Binder mutations against ribosome-binding factor A

The binder covers a mixed surface on bacterial ribosome-binding factor A: a helix bearing charged and hydrophobic side chains, a proline-containing loop, strands with exposed phenylalanines, and another helix near the C-terminus.

Target sequence: MSIRTERVASVIKERIGEILIHDYSDPSNGFITVTDVKMTPDLKIAKVYFSVFGNEIVQSKAMKMLEGGKQHIRGMVASSVRLKFAPALQFFLDHTLEEADRINRLINKIHENDNKPSDDSE

Starting minibinder, 90 residues: PHEYVLPDGEVVIQYSGKEAVGRKYLEMFKAAGAIDPEKDYDVEVRYKPESPYAVVLAVDENGEVVARMVTTKEMFEIFKRYAEEEARAQ

Structure prediction before any mutation:
């Protein structure tokens, strides 16, 4: 990815993070973290990777909320970047933060003195 | 908030559950069903300077971690700025 593409992606990543926190922070839709933004080389598409704190139902609701708000988010992003055309947004749910949490929790179990819940199925 | 650095270089930021940042993170934990909505908690944010990730912890009155969430340092800084600006506007 070129220096210009990386700079545009960085601006869009920060801007979408702000938009999500400001306008899309209803707790019932989970906490959404933008994990990465990747631009196509022609700068026509911004691929937005995000993670959701919550179960699969909450994650599905968050995806539906982002898809329903896609044009609003695109419009706000367009005002923040100096491109000939506003990039189209593609949203991708990723599980990177969930996996990092699982690994981090296992590594830090002794230091945090966490007790694993007893999971005796009934 | 109270900020300090552990011997291994990890940064720890402690927020009261009544502070803007702590309160808003607790709202997220409550909505996720991760903590008891009828109890009071505090929040810790932890990160290592070289990592892109931050961990947000809900801590009960006994100092026990009862919920955790991973985010990024960038999203934490955006969230902190928004929460603090919102509180000043009120």
């Amino acid at each position: 990815m070129s220096i210009r593409t990386e700079r545009v992606a960085s601006v869009i990543k920060e801007r979408i993070g702000e938009i999500l926190i400001h306008d899309y922070s209803d707790p019932s839709n989970g906490f959404i973290t933008v994990t990465d933004v990747k631009m196509t080389p022609d700068l026509k598409i911004a691929k937005v990777y995000f993670s959701v704190f919550g179960n699969e139902i909450v994650q599905s609701k968050a995806m539906k909320m982002l898809e329903g708000g896609k044009q609003h988010i695109r419009g706000m992003v367009a005002s923040s970047v100096r491109l000939k055309f506003a990039p189209a947004l593609q949203f991708f749910l990723d599980h990177t933060l969930e996996e990092a949490d699982r690994i981090n929790r296992l590594i830090n179990k002794i230091h945090e003195n966490d007790n694993k819940p007893s999971d005796d199925s009934e | 908030p109270h900020e300090y650095v552990l011997p291994d270089g990890e940064v720890v930021i402690q927020y009261s559950g009544k502070e803007a940042v702590g309160r808003k993170y607790l709202e997220m934990f409550k909505a996720a069903g991760a903590i008891d909505p009828e109890k009071d908690y505090d929040v810790e944010v932890r990160y290592k300077p070289e990592s892109p990730y931050a961990v947000v912890l809900a801590v009960d009155e006994n100092g026990e971690v009862v919920a955790r969430m991973v985010t990024t340092k960038e999203m934490f800084e955006i969230f902190k700025r928004y929460a603090e600006e919102e509180a000043r506007a009120q």

All structures and outcomes here are computed rather than measured, so real binding may differ. Mutations are always in the binder, and each is made on the working design, the best so far.

1. Problem: Binder Glu64 lies in a loop with no stable target contact. Does Glu64Ser reduce affinity? Solution: No, predicted affinity seems steady. Serine makes no lasting contact either, which probably explains the indifference. The starting sequence remains the working design.

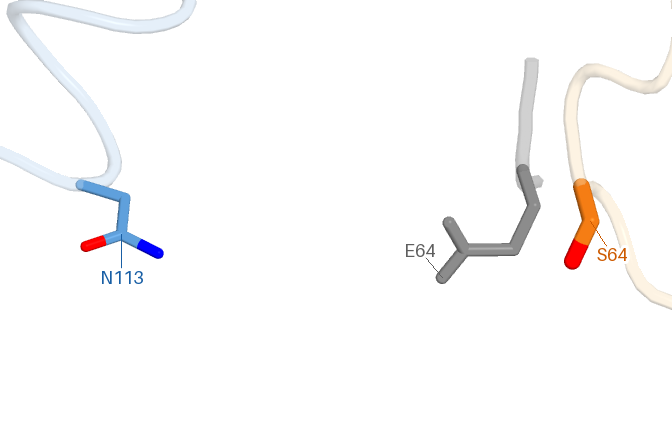
Glu64Ser and target Asn113, with the old side chain gray, the new one orange and the target residue blue. Each close-up shows one of several predicted models, with close polar atoms joined by dashes; the discussion ignores those that don't recur across predictions.

2. Problem: In binder helix 2, Glu74 forms a salt bridge with target Lys13 and lies near target Glu14, while Tyr82 rests on target Ile21 and His22. How should Glu74Lys + Tyr82Ile rank against the working design? Solution: Below it, in the prediction. Lys74 pairs with target Glu14, and Ile82 meets target Glu18, Ile21 and His22. However, the binder shifts, and its Thr71 and Thr72 leave target Thr33, a loss that may outweigh the new contacts.

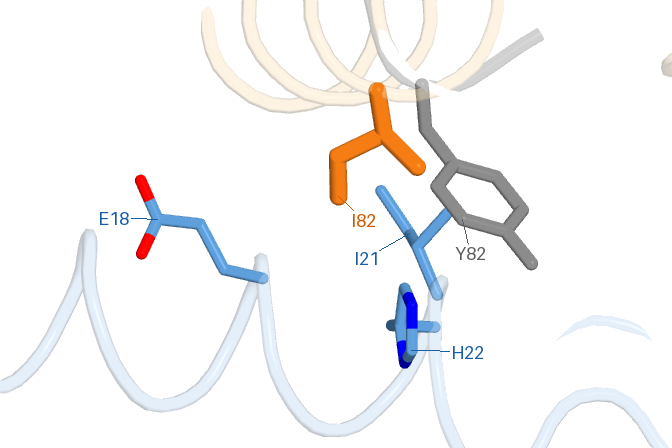
Tyr82Ile with target Glu18, Ile21 and His22.

3. Problem: Also in helix 2, Arg81 makes salt bridges to target Glu14 and Glu18, beside Tyr82 on target Ile21 and His22. Is Arg81Met + Tyr82Met going to bind worse? Solution: Yes, it is predicted to bind far worse. Met82 reaches target Glu18, Ile21 and His22, but Met81 finds no partner, and binder Thr71 and Thr72 again lose target Thr33. Removing a positive charge opposite acidic residues probably contributes.

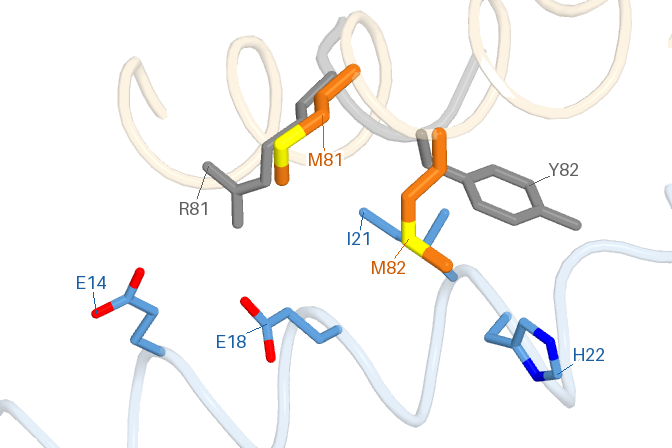
Arg81Met + Tyr82Met with target Glu14, Glu18, Ile21 and His22.

4. Problem: Glu27 in helix 1 grazes target Pro27, and Arg81 pairs with target Glu14 and Glu18. Would dropping Glu27Arg + Arg81Leu mean missing a better binder? Solution: No, drop it; predicted binding declines. Arg27 still only brushes the proline and Leu81 disengages, although binder Tyr82 gains target Glu18. The missing salt bridges are again the likely cause, but neither design changes Arg81 alone.

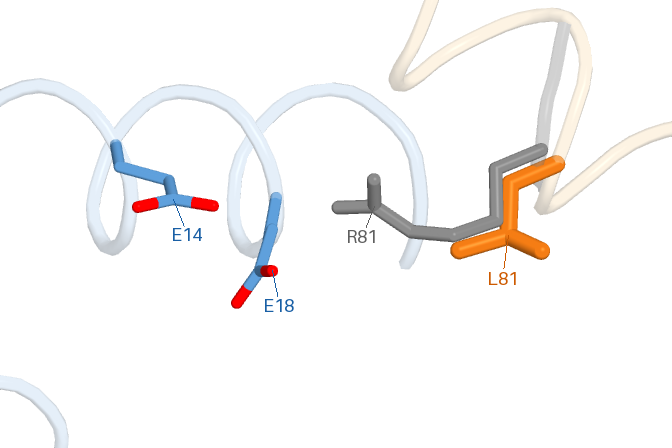
Arg81Leu with target Glu14 and Glu18.

5. Problem: Met69 in strand 5 lies against target Phe31 and Phe53, and Ile78 in helix 2 sits among target Glu14, Gly17, Glu18 and Ile21. Does Met69Leu + Ile78Ser cost us anything? Solution: Yes, modelled binding weakens. Leu69 keeps the phenylalanines, but Ser78 hardly reaches target Glu18 and Ile21. Glycine leaves a hollow on a helix surface, and serine is probably too small to fill the one at target Gly17.

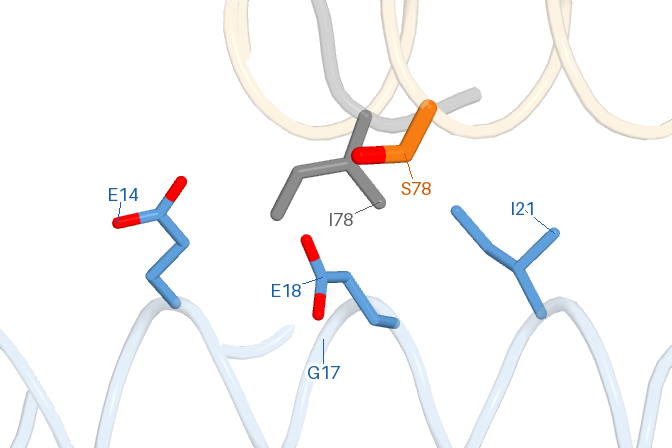
Ile78Ser with target Glu14, Gly17, Glu18 and Ile21.

6. Problem: Thr71 in strand 5 hydrogen-bonds to target Thr33. Does Thr71Met reduce affinity? Solution: Yes, computed affinity seems to decrease. Methionine leans on target Phe31 instead, and binder Glu74 moves away from the like charge of target Glu14. Apparently neither change repays the lost hydrogen bond.

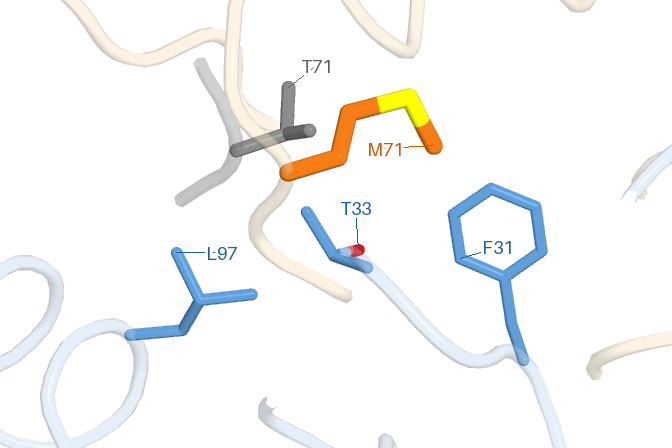
Thr71Met with target Phe31, Thr33 and Leu97.

7. Problem: In helix 2, Glu74 pairs with target Lys13, and Phe79 contacts target Ile21 and Phe31. Where should Glu74Trp + Phe79Ile rank? Solution: Far below the working design in predicted binding. Trp74 lies against target Lys13 and Val34 but cannot form a salt bridge, while Ile79 retains the old partners. The lost charge pair or the fit of a beta-branched residue at 79 could be responsible.

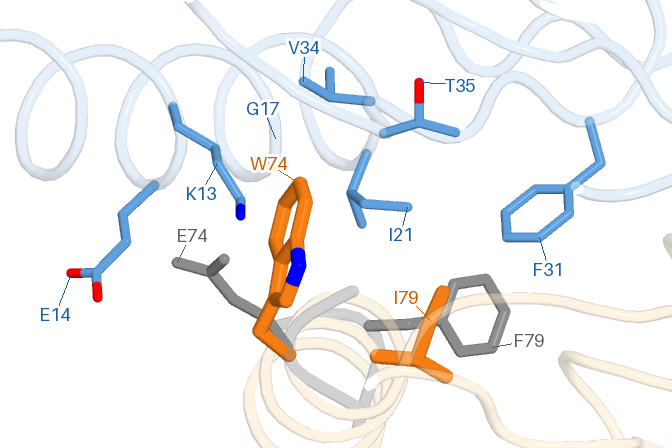
Glu74Trp + Phe79Ile with target Lys13, Glu14, Ile21, Phe31 and Val34.

8. Problem: Ile78 covers target Glu14, Gly17, Glu18 and Ile21. Is Ile78Glu going to bind worse? Solution: Yes, weaker binding is expected. Glu78 touches target Ile21 and hydrogen-bonds to target His22, but brings negative charge close to target Glu18, which loses its salt bridge to binder Arg81. That disruption likely outweighs the gains, including a contact between binder Ala34 and target Phe53.

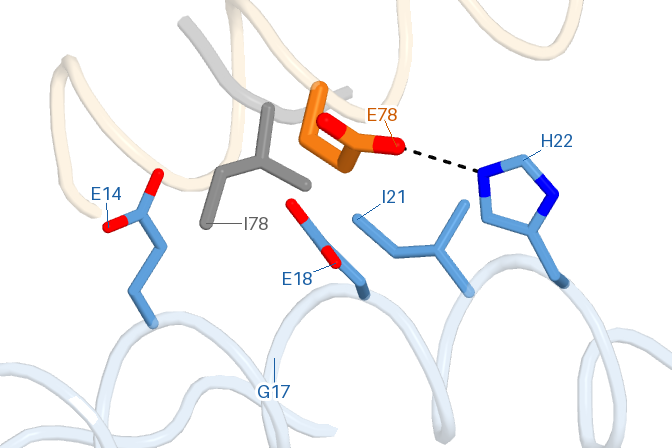
Ile78Glu with target Glu14, Gly17, Glu18, Ile21 and His22.

9. Problem: Phe79 presses against target Ile21 and Phe31. If we set Phe79Leu aside, would we miss a better binder? Solution: Yes, keep it; it is predicted to bind better and becomes the working design. Leu79 holds target Phe31 but loses Ile21, so the contacts do not explain the gain. Perhaps the smaller, helix-friendly side chain fits more easily.

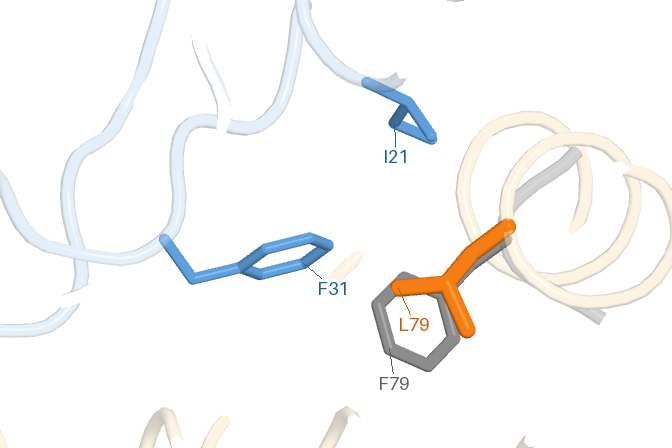
Phe79Leu with target Ile21 and Phe31.

10. Problem: Loop residue Glu64 has no regular partner, whereas Met75 in helix 2 nestles against target Gly17, Ile21 and Thr33. Does Glu64Pro + Met75Phe cost any binding? Solution: Yes, the predicted loss is large. The binder sits differently, with Phe75 making no stable contact and Pro64 skimming target Asn108 and His111. A rigid ring may not fit where flexible methionine does, though proline could also disturb the loop.

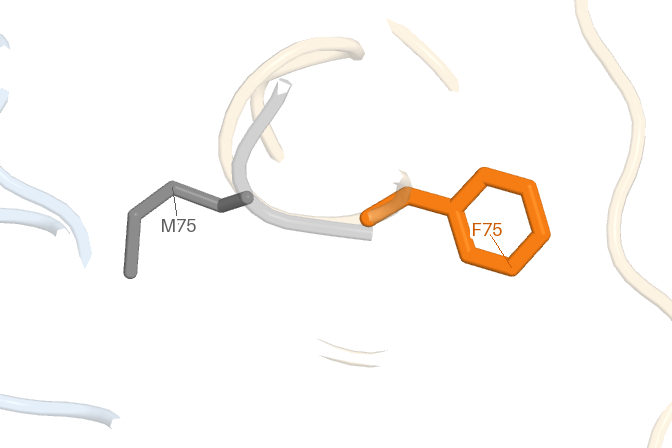
Met75Phe, with the old binder laid onto the new pose and no target residue near enough to draw.

11. Problem: Thr72 in strand 5 touches target Thr33, and Tyr82 covers target Ile21 and His22. How should Thr72Ser + Tyr82Lys rank? Solution: Below the working design, as modelled. Ser72 only grazes target Thr33 and Val34. Lys82 keeps the tyrosine's partners and hydrogen-bonds to target His22, while binder Glu74 loses its packing against target Glu14. Giving up a methyl group and a ring plausibly loosens the fit.

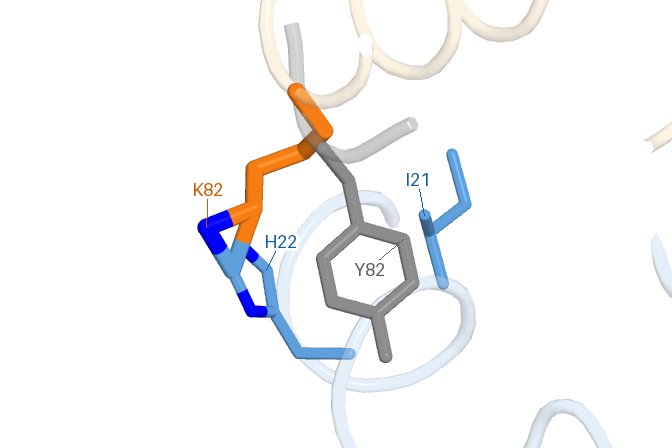
Tyr82Lys with target Ile21 and His22.

12. Problem: Arg68 in strand 5 forms a salt bridge with target Asp101 and lies against the similarly charged target Arg105. Will Arg68Asn bind worse? Solution: Yes, worse in the prediction. Asn68 merely brushes target Phe53, and binder Tyr25 loses target Phe31. Arginine's reach and salt bridge seem worth more than relief from the nearby positive charge.

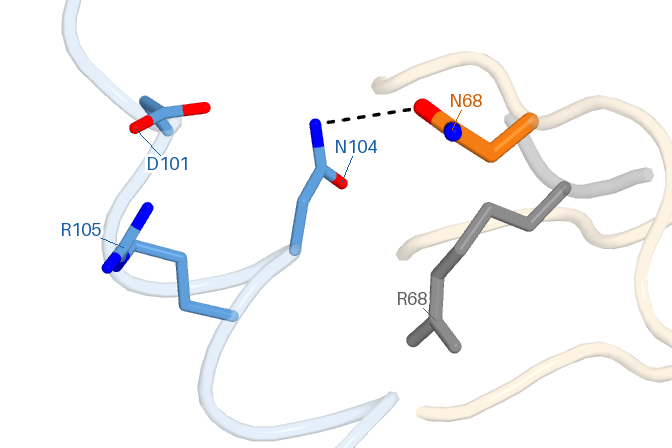
Arg68Asn with target Asp101, Asn104 and Arg105.

13. Problem: Met28 in helix 1 now touches target Phe31, and Ile78 touches target Gly17, Glu18 and Ile21. Does Met28His + Ile78Leu reduce affinity? Solution: No, predicted affinity seems to increase, and both mutations enter the working design. His28 contacts target Pro27 as well as Phe31, while Leu78 keeps target Gly17 and Glu18 but loses Ile21. A flat ring against proline may help, although the pair does not isolate that effect.

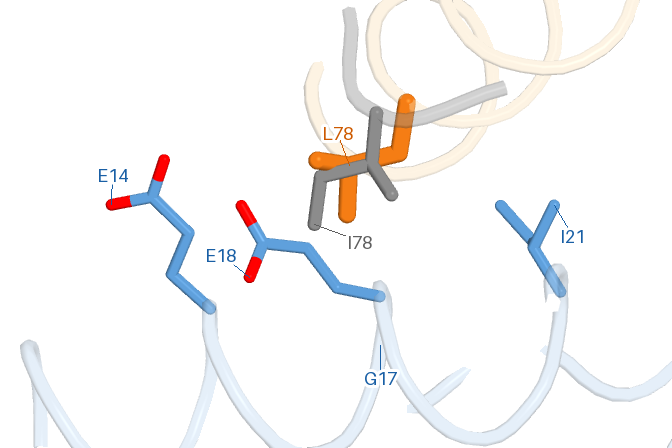
Ile78Leu with target Glu14, Gly17, Glu18 and Ile21.

14. Problem: His28 rests on target Pro27 and Phe31, and loop residue Lys48 has no lasting target contact. Would leaving out His28Arg + Lys48Phe mean missing a better binder? Solution: No, drop it; computed binding declines sharply. Arg28 keeps target Phe31 but loses Pro27, and Phe48 remains unengaged. This fits a preference for histidine beside the proline, though an indirect effect of Phe48 is possible.

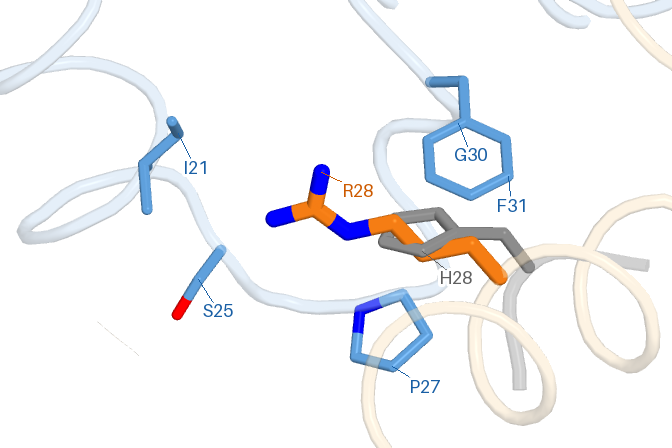
His28Arg with target Ile21, Ser25, Pro27, Gly30 and Phe31.

15. Problem: Ala31 in helix 1 also sits against target Pro27. Does Ala31Arg cost us anything? Solution: Yes, a great deal of predicted binding. Arg31 contacts target Pro27 and Ser28 but approaches the positive target Lys61. Binder His28 loses the proline, and binder Arg81 loses its salt bridge to target Glu14. Both bulk and charge may be unwelcome here.

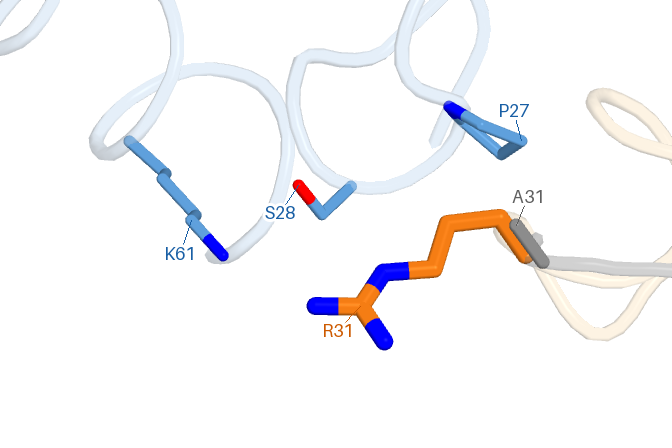
Ala31Arg with target Pro27, Ser28 and Lys61.

16. Problem: Loop residue Ala34 skims target Phe53, and Val70 in strand 5 lies on target Leu97 and Asp101. How should Ala34Tyr + Val70Asn rank? Solution: About level in predicted binding, so the working design stays. Tyr34 settles onto target Phe53, and Asn70 keeps valine's partners while hydrogen-bonding to target Asp101. Meanwhile binder Tyr53 leaves target Ala100 and binder Arg68 leaves target Arg105, so gains and losses may cancel.

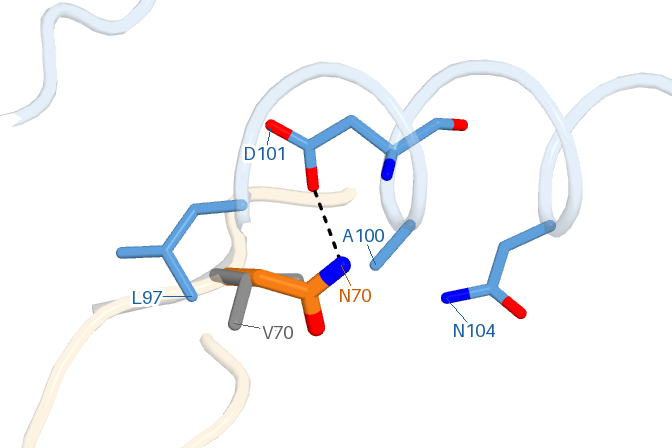
Val70Asn with target Leu97, Ala100, Asp101 and Asn104, the old binder laid onto the new pose.

17. Problem: Thr71 still hydrogen-bonds to target Thr33. Is Thr71Tyr going to bind worse? Solution: Yes, it is expected to bind far worse. Like methionine, tyrosine trades that bond for contact with target Phe31, and binder Glu74 moves away from target Glu14. Together the two designs suggest that this position needs a small hydrogen-bonding residue.

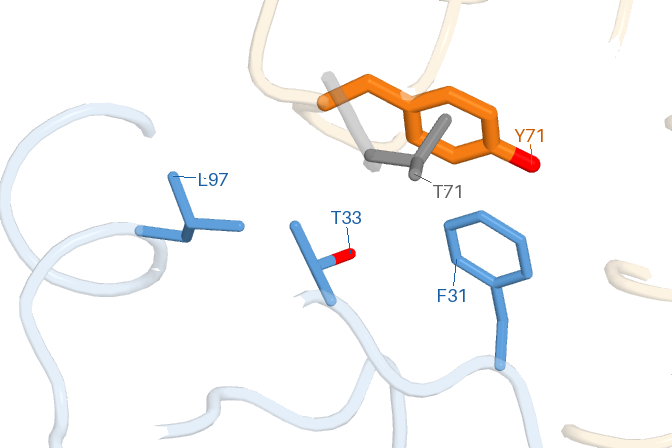
Thr71Tyr with target Phe31, Thr33 and Leu97.

18. Problem: Tyr53 in strand 4 contacts target Leu97 and Ala100, and Leu78 contacts target Gly17 and Glu18. Would dropping Tyr53Arg + Leu78Ile mean missing a better binder? Solution: Yes, keep it; predicted binding improves, and it becomes the working design. Arg53 lies along target Leu97 and Asp101, Ile78 and binder Leu79 regain target Ile21, and binder Thr72 reaches target Leu97. Positive charge near the aspartate and fuller hydrophobic packing may both contribute.

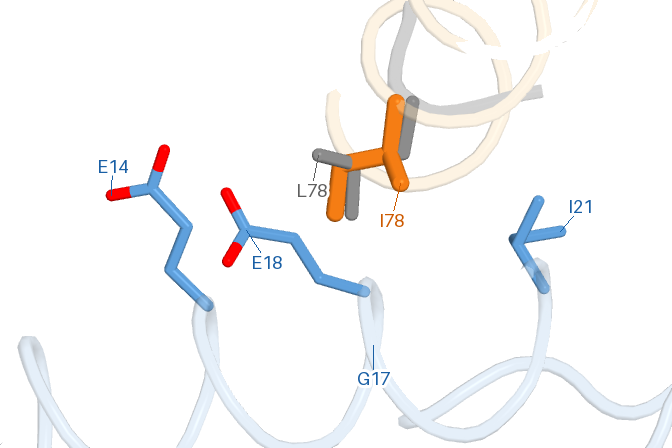
Leu78Ile with target Glu14, Gly17, Glu18 and Ile21.

The best design overall carries Met28His + Tyr53Arg + Phe79Leu, with position 78 back to isoleucine. It is predicted to bind far better than the start, and its interface is modelled with confidence.

Final sequence: PHEYVLPDGEVVIQYSGKEAVGRKYLEHFKAAGAIDPEKDYDVEVRYKPESPRAVVLAVDENGEVVARMVTTKEMFEILKRYAEEEARAQ

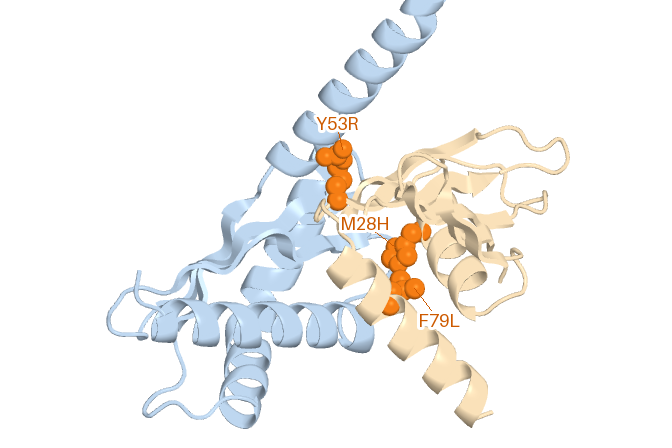
The final complex, with the target pale blue, the binder pale orange and side chains that differ from the start as orange spheres.

What, then, does this target want? The predictions favor a hydrophobic center of moderately sized side chains, with binder Met75, Ile78 and Leu79 covering target Gly17, Ile21 and Phe31. Leucine is preferred to phenylalanine at 79, while isoleucine and leucine at 78 each appear in an improved design. Beside this center, they favor small, polar Thr71 bonded to target Thr33, and His28 with compact Ala31 against target Pro27.

Around the rim, the favored designs match charges: binder Arg68 and Arg53 near target Asp101, binder Arg81 opposite target Glu14 and Glu18, and binder Glu74 opposite target Lys13. They also keep the ring of Tyr82 over target Ile21 and His22.

Single mutations give the clearest predicted warnings: avoid bulk at binder position 71, arginine at 31, glutamate at 78 and a short neutral residue at 68. Paired mutations argue, less directly, against phenylalanine at 75, serine at 78, arginine at 28 and giving up the original charges at 74 and 81.